# Editing a nanobody against a bacterial glutaredoxin

The target is a bacterial glutaredoxin: MRQAEVVVYLSRSCFYCIRAKHLLHNKGVSYASIIVDSDPALWDEMEARSGRSTVPQIFIDKHPIGGFSDMAELDRQGLLNPLLFPTTD

The starting nanobody, numbered sequentially along its chain, is: QVQLQESGGGLVQAGGSLRLSCAASGNTFSIFFMGWYRQAPGKERELVAGIRSDGSTTYADSVKGRFTISRDNAKNTVYLQMNSLKPEDTAVYYCAVLATSVRTGRPASVYWGQGTQVTVSS

Backbone model:
């Protein structure tokens, strides 16, 4: 079993970013953080990739998952774990 | 936006086989994940098998070695080959598809099929 590549765009003083990090931590997931604070180029990059202008934005194997609420809903429906932990069988 | 057509369920004796199919249509989206979930009476819905766009898979421990998931990317169709069926495999099986809008870049949305009954008699 391997872990998918996870990238999170976030800011340091963001409540939902903290919740997104907490959810991923509880799954035992390593992720890359792209901190967009005071960096218009990173905000633009996030917006171009996700279609959204808010943080957080979560990407799994380069696919846009959305923000915290979107990820939490996938988890509630049982879709998040198979995205995060594909097997190599 | 994305419509799912499930088929292949039915009644089968223990030790038998069934093959489920789920075709997704609605051409403006990229499919990241396709999977099969099942729900028996009085139980929570559980993942049976999933397959991602890169071909990587996930299986529930209870079906590993007996069930095989595959997909036909040209047809946007996922299959579940179910071998060595047991009465405890009896459930309604649901197709799930996670798709993103290629056009808008919007985050992925999940779509569920209506479900197909699989009944395994002893």
């Amino acid at each position: 079993m391997r872990q998918a590549e996870v990238v999170v765009y976030l800011s340091r003083s963001c409540f939902y970013c903290i919740r997104a990090k907490h959810l991923l931590h509880n799954k035992g997931v390593s992720y890359a953080s792209i901190i967009v604070d005071s960096d218009p180029a990173l905000w633009d990059e996030m917006e171009a990739r996700s279609g959204r202008s808010t943080v957080p934005q979560i990407f799994i194997d380069k696919h846009p998952i959305g923000g915290f609420s979107d990820m939490a809903e996938l988890d509630r429906q049982g879709l998040l774990n198979p995205l995060l932990f594909p097997t190599t069988d | 936006q994305v419509q799912l057509q499930e088929s292949g369920g039915g009644l089968v004796q223990a030790g038998g086989s069934l093959r489920l199919s789920c075709a997704a249509s609605g051409n403006t989206f990229s499919i990241f994940f396709m999977g099969w979930y099942r729900q028996a009476p009085g139980k929570e819905r559980e993942l049976v098998a999933g397959i991602r766009s890169d071909g990587s898979t996930t299986y529930a421990d209870s079906v590993k070695g007996r069930f095989t998931i595959s997909r036909d990317n040209a047809k946007n169709t996922v299959y579940l080959q179910m071998n060595s069926l047991k009465p405890e495999d009896t459930a309604v099986y649901y197709c799930a598809v996670l798709a993103t809008s290629v056009r808008t870049g919007r985050p992925a949305s999940v779509y569920w099929g209506q479900g197909t009954q699989v009944t395994v008699s002893s």

All structures and binding effects described here are computed predictions, not experimental measurements.

## Trial 1: D54G

After D54G, the binder is predicted to hold the target more loosely than the starting design does. In the binder's CDR2 loop, D54 forms a salt bridge with target R2, whereas glycine makes no lasting contact. That attraction probably outweighs any repulsion from nearby target D61. The starting design remains the parent, the best design so far, on which the next edit is made.

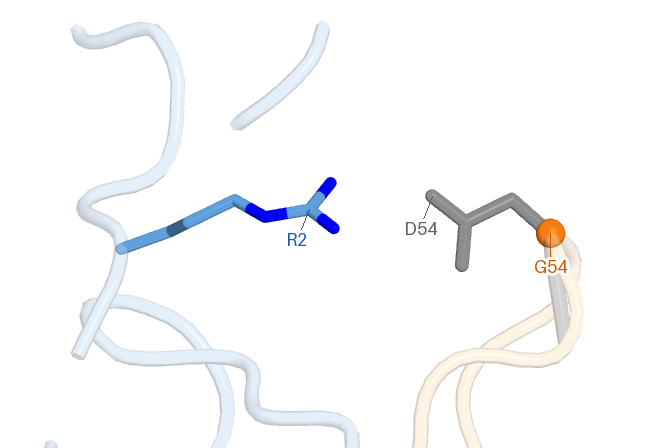
D54G beside target R2, with the old side chain in gray, the new residue in orange and the target in blue. Here and below, any dashes link polar atoms that lie close in one sampled model; some don't hold up in repeat predictions, and the text doesn't count them.

## Trial 2: R52T

R52T seems to diminish predicted affinity. Binder R52, in CDR2, forms a salt bridge with target D61, hydrogen-bonds to the backbone of L83 and rests against P86. The short, neutral threonine only grazes P86. Removing a positive charge near target R2 apparently does not repay these losses in this parent, and the edit is dropped.

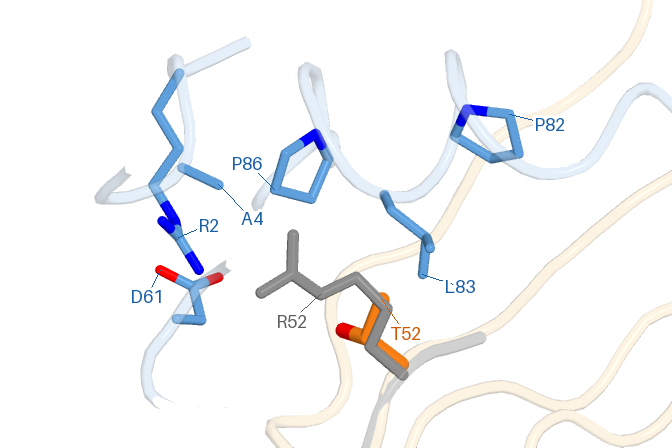
R52T among target R2, D61, L83 and P86.

## Trial 3: T58R and T100I

Together, T58R and T100I strengthen the predicted interaction. In CDR2, T58 only skims the target, while the longer arginine lies against target P82 and T88 and hydrogen-bonds to the F85 backbone. In CDR3, isoleucine 100 keeps threonine's contact with target P64 and adds H63. Binder R52 also settles against target D61, and binder S56 against target P86. Neither edit can be credited alone, and both enter the parent.

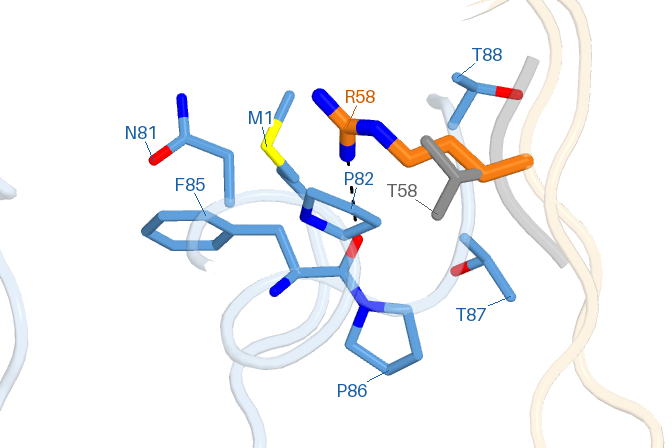
T58R beside target P82, F85 and T88.

## Trial 4: R58N and I100L

When R58N and I100L are modeled, the complex is about as stable as before. Asparagine keeps the contact with target P82 and the bond to F85 but loses T88, while leucine still meets target H63 and P64. New backbone hydrogen bonding between binder T57 and target T87 may offset packing lost at binder R52 and S56. The parent stays.

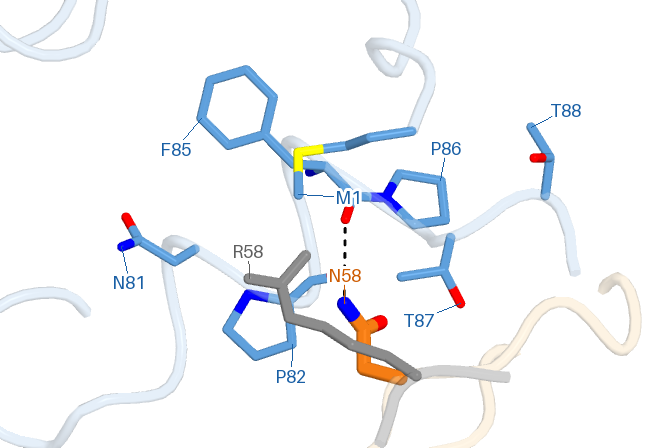
R58N beside target P82, F85 and T88.

## Trial 5: F32R and R52E

When F32R and R52E are introduced into the parent, predicted binding declines sharply. The variant cannot be placed reliably, so any explanation rests on the old contacts. F32, in CDR1, sits among target I60, H63, I65 and L83, a largely nonpolar patch likely to disfavor a charge. Glutamate at binder position 52 would face the like charge of target D61. Both edits are dropped.

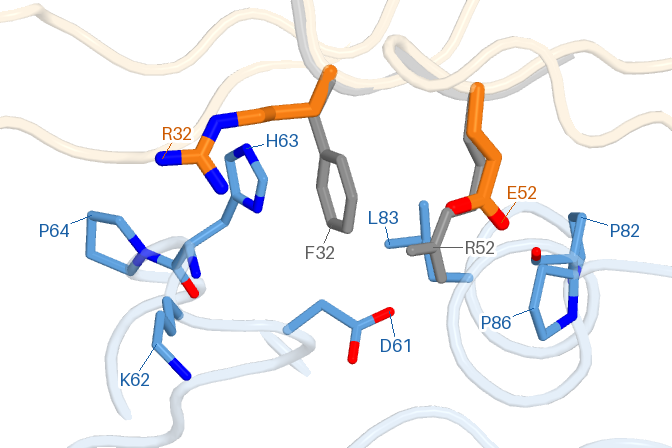
F32R and R52E laid onto the parent's pose, near target D61, H63 and L83.

## Trial 6: R52T

After R52T, now on a parent carrying R58 and I100, the binder is expected to hold the target far more loosely. Threonine removes the side chain that reaches target D61, L83 and P86, and no dependable bound arrangement emerges. The contacts do not explain why the penalty exceeds that in trial 2. The parent keeps its arginine.

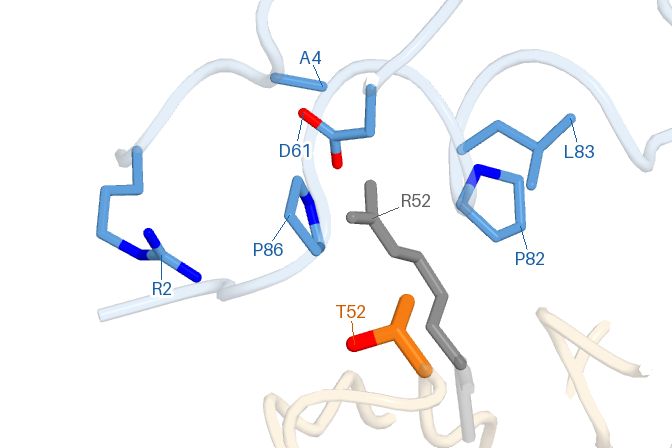
R52T with target D61, L83 and P86.

## Trial 7: F33L

F33L appears to lower computed affinity. The CDR1 phenylalanine spans L79, P82 and L83 on a helical part of the target, while leucine reaches P82 and L83 but misses L79. Hydrophobicity alone seems insufficient here without the breadth of a ring, and F33 stays.

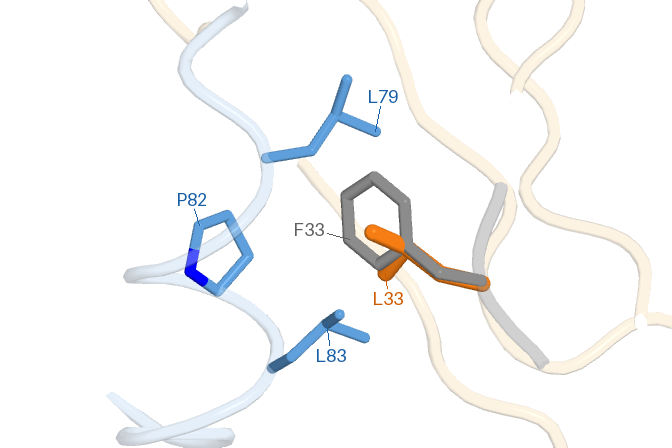
F33L against target L79, P82 and L83.

## Trial 8: S53L and R106T

The effect of S53L with R106T is a weaker predicted interaction. Leucine 53, in CDR2, loses serine's faint contact with target H63. Threonine 106, in CDR3, brushes target R52, where its predecessor has no steady partner. The cost may be indirect, since binder F32 loses target I60 and binder S56 loses target P86. Neither edit is kept.

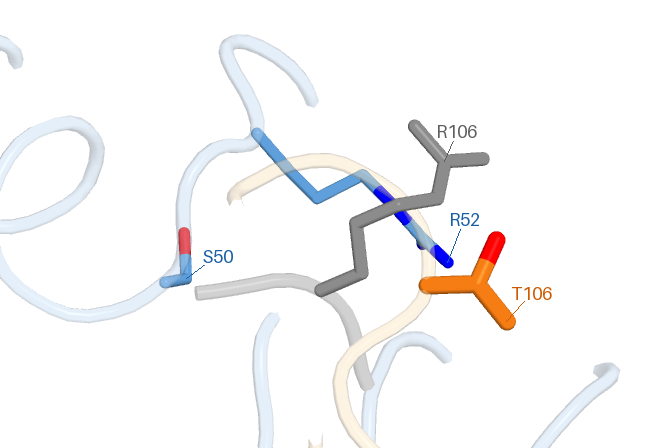
R106T near target S50 and R52.

## Trial 9: R52F and I100V

When R52F and I100V are modeled, the complex is greatly destabilized, and its geometry is uncertain. Phenylalanine cannot supply arginine's salt bridge to target D61 or its hydrogen bond to L83, and valine offers target H63 and P64 less surface than isoleucine. Earlier trials make binder position 52 the likelier cause, though the edits are not separated. The parent is unchanged.

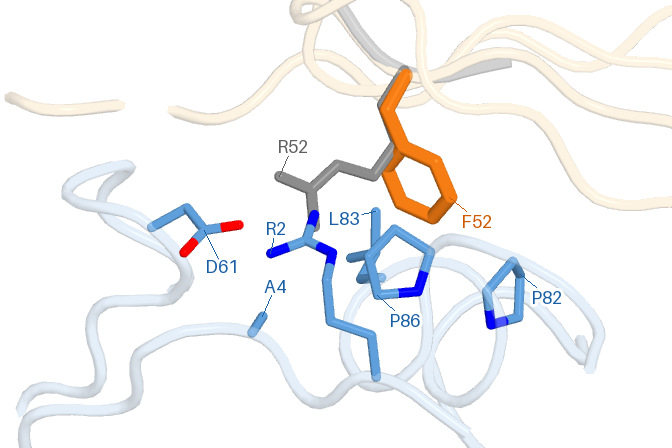
R52F laid onto the parent's pose, near target D61, L83 and P86.

## Trial 10: F32L and T57Y

When F32L and T57Y are introduced, predicted binding declines. Leucine 32 keeps target H63 but loses I60, I65 and L83, and binder F33, R52 and S56 also lose packing. In CDR2, tyrosine 57 replaces glancing contacts with hydrogen bonds to the backbone of target T87 and D89, while binder R58 gains a bond to target N81. These polar gains apparently fail to cover the lost packing, and the pair is dropped.

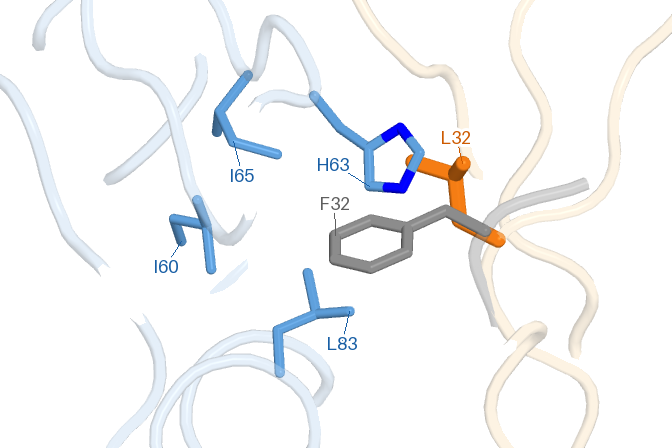
F32L among target I60, H63, I65 and L83.

## Trial 11: S56Y and A108V

After S56Y and A108V, the binder is predicted to grip the target more loosely than the parent does. Tyrosine 56 meets target P86 just as serine does. In CDR3, valine 108 leans on target I65 but lacks alanine's backbone hydrogen bond to P64, and binder F32 loses target I60. The branched valine may hinder close backbone pairing, although it is not tested alone. Neither edit is retained.

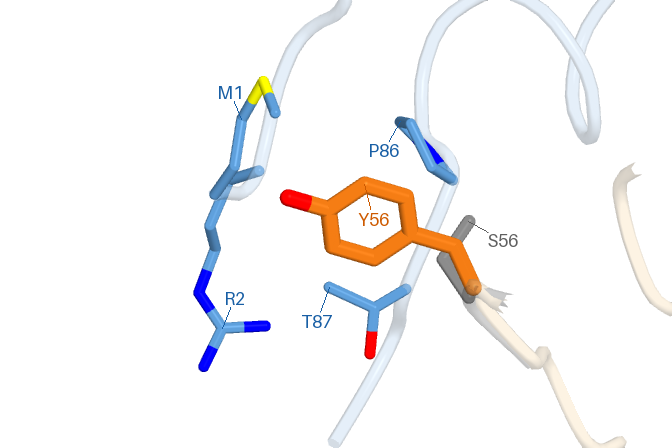
S56Y near target P86 and T87.

## Trial 12: L98V

L98V seems to enhance predicted affinity. This CDR3 position exchanges contact with target L83 for L74 and L79, both helical residues. Binder framework residue Y37 also gains target L79, and binder R58 gains target P86 and T87, while binder P107 leaves target R52, I65 and G66. The smaller side chain plausibly lets the binder settle differently against the target's leucines. V98 joins R58 and I100 in the parent.

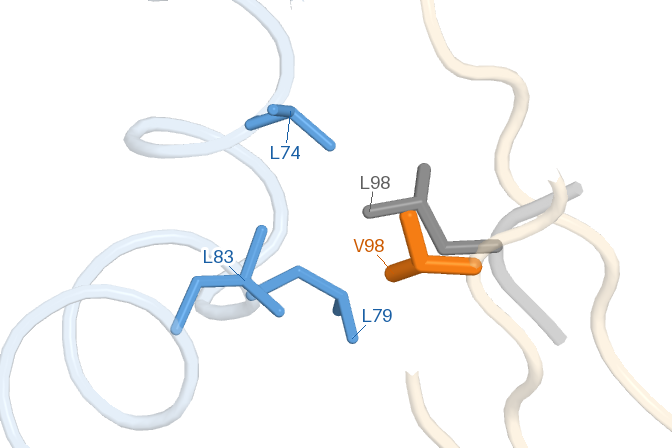
L98V among target L74, L79 and L83.

## Trial 13: S53T

S53T leaves the predicted interaction essentially alone. Serine's slight touch on target H63 disappears, and binder R58 loses target P86, but binder P107 gains target R52 and binder V110 gains target L74. Position 53 appears to contribute little directly, and the parent keeps serine.

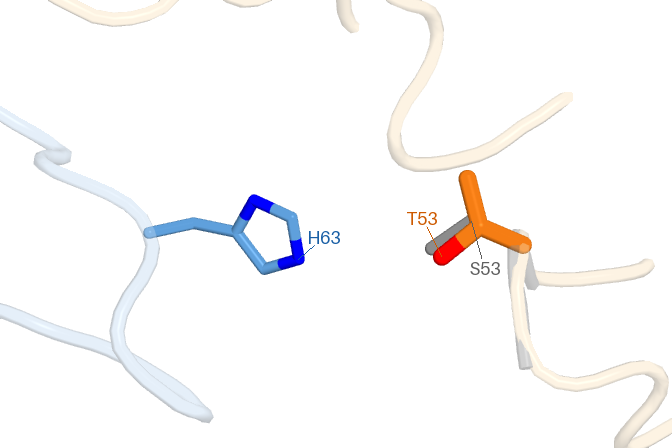
S53T near target H63.

## Trial 14: F33Y and G105P

When F33Y and G105P are modeled, the stability of the complex is largely unaffected. Tyrosine covers target L79, P82 and L83 as phenylalanine does, consistent with a preference for a ring. In CDR3, proline gives up glycine's backbone hydrogen bonds to target S50 and R52 and touches A48 instead. Other shifts, including a backbone bond from binder A108 to target P64, may compensate. The parent stays.

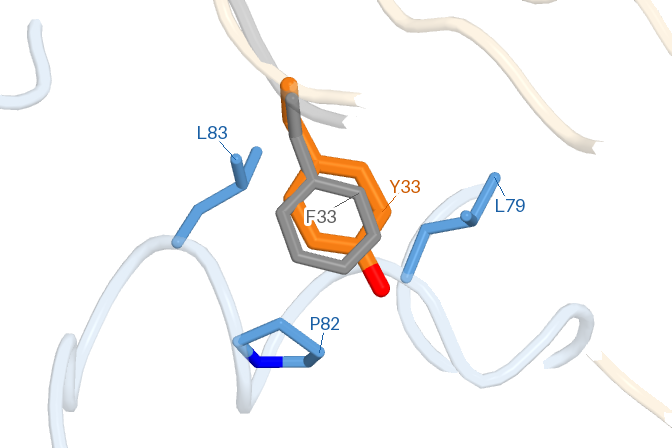
F33Y against target L79, P82 and L83.

## Trial 15: R58K and P107L

When R58K and P107L are introduced into the parent, computed binding declines. Lysine keeps the charge and the bond to target F85 but loses P86 and T88. Leucine 107 retains target D70 and adds target R52, yet binder G105 loses its backbone bonds and binder I100 loses target H63. Reduced coverage at position 58, a disturbed CDR3 or both could be responsible. The edits are dropped.

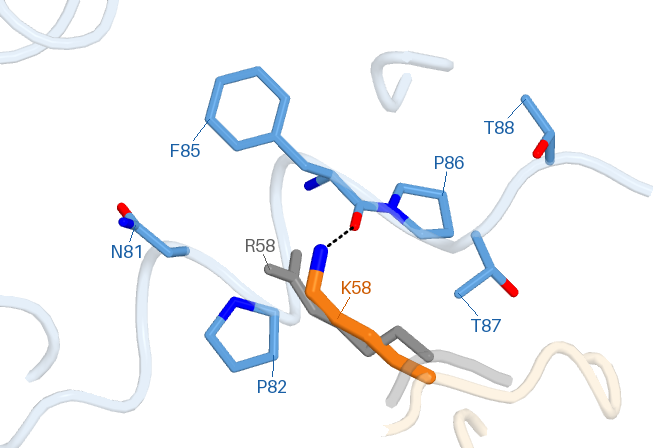
R58K beside target P82, F85, P86, T87 and T88.

## Trial 16: D54W and G105D

After D54W and G105D, the binder is predicted to hold the target far more loosely, with no trustworthy bound structure. Tryptophan cannot form the salt bridge to target R2, echoing trial 1. Aspartate adds charge and restricts the backbone where glycine bonds to target S50 and R52, which may compound the loss. Neither edit is carried forward.

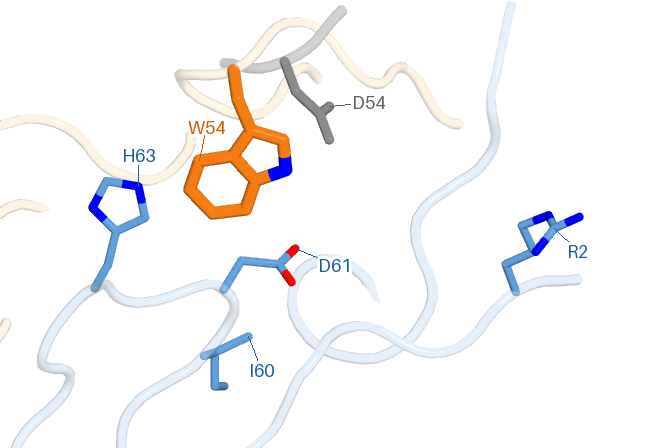
D54W near target R2, D61 and H63.

## Trial 17: S56N and R106Q

S56N with R106Q seems to leave predicted affinity intact. Asparagine keeps target P86 and adds T87, while glutamine, like the arginine before it, only grazes target R52. Both positions appear to tolerate these polar replacements, and the parent is retained.

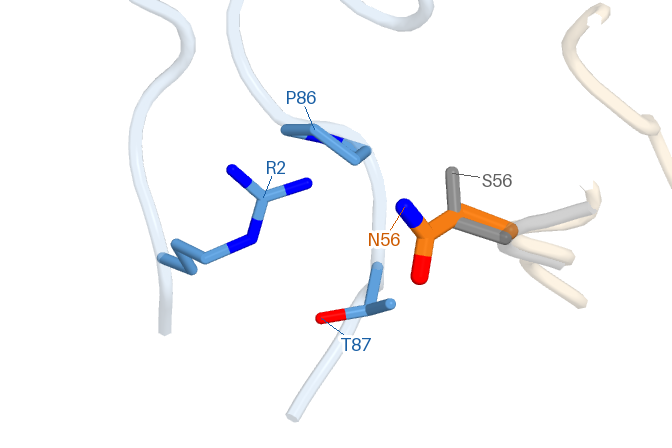
S56N near target P86 and T87.

## Trial 18: F32I and R52T

Combined, F32I and R52T leave the predicted interaction about as strong as the parent's. Isoleucine keeps target H63 and L83 but loses I60. Threonine rests on target P86 without the salt bridge to D61 or the bond to L83. The contacts do not explain why R52T, costly earlier, is tolerated here, though the presence of V98 or I32 may matter. The parent stays.

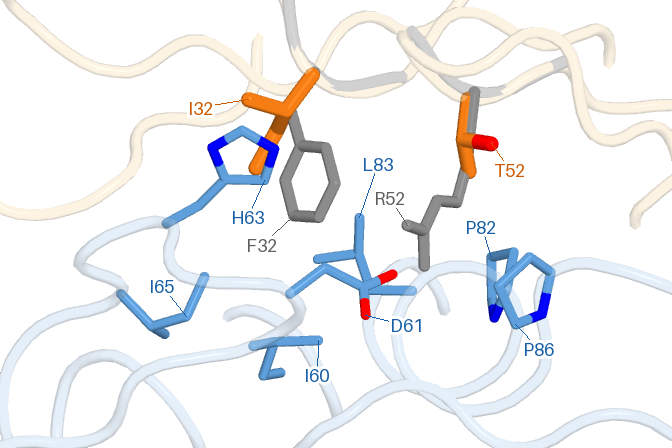
F32I and R52T among target I60, D61, H63, L83 and P86.

## The resulting design

The best design carries T58R, L98V and T100I and is predicted, with a confidently modeled interface, to bind far better than the start: QVQLQESGGGLVQAGGSLRLSCAASGNTFSIFFMGWYRQAPGKERELVAGIRSDGSTRYADSVKGRFTISRDNAKNTVYLQMNSLKPEDTAVYYCAVVAISVRTGRPASVYWGQGTQVTVSS

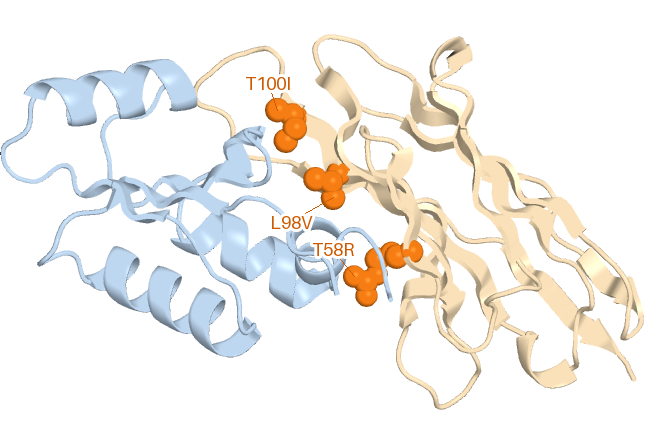
The whole complex, with the target pale blue, the binder pale orange and the side chains from T58R, L98V and T100I as orange spheres.

## What this target wants from a binder

The predictions favor nonpolar side chains fitted to the target's hydrophobic surface. Binder F32 covers target I60, H63 and L83, an aromatic ring at binder position 33 spans target L79, P82 and L83, and the compact V98 meets target L74 and L79. Binder Y37, V110 and W112 also gather around target L79, while isoleucine or leucine at position 100 suits target H63 and P64.

Around this core, the predictions favor an acidic binder D54 opposite target R2, and a side chain at position 58, arginine or possibly asparagine, that bonds to the target's F85 backbone. Binder R52 opposite target D61 is the safer choice, although its importance depends on the surrounding sequence.

They disfavor removing the charge at binder position 54 or shrinking F33 to leucine. With less certainty, because the evidence comes from paired edits, they also disfavor arginine or leucine at 32, glutamate or phenylalanine at 52, lysine at 58, and changes that cost CDR3 its backbone hydrogen bonds without replacing them.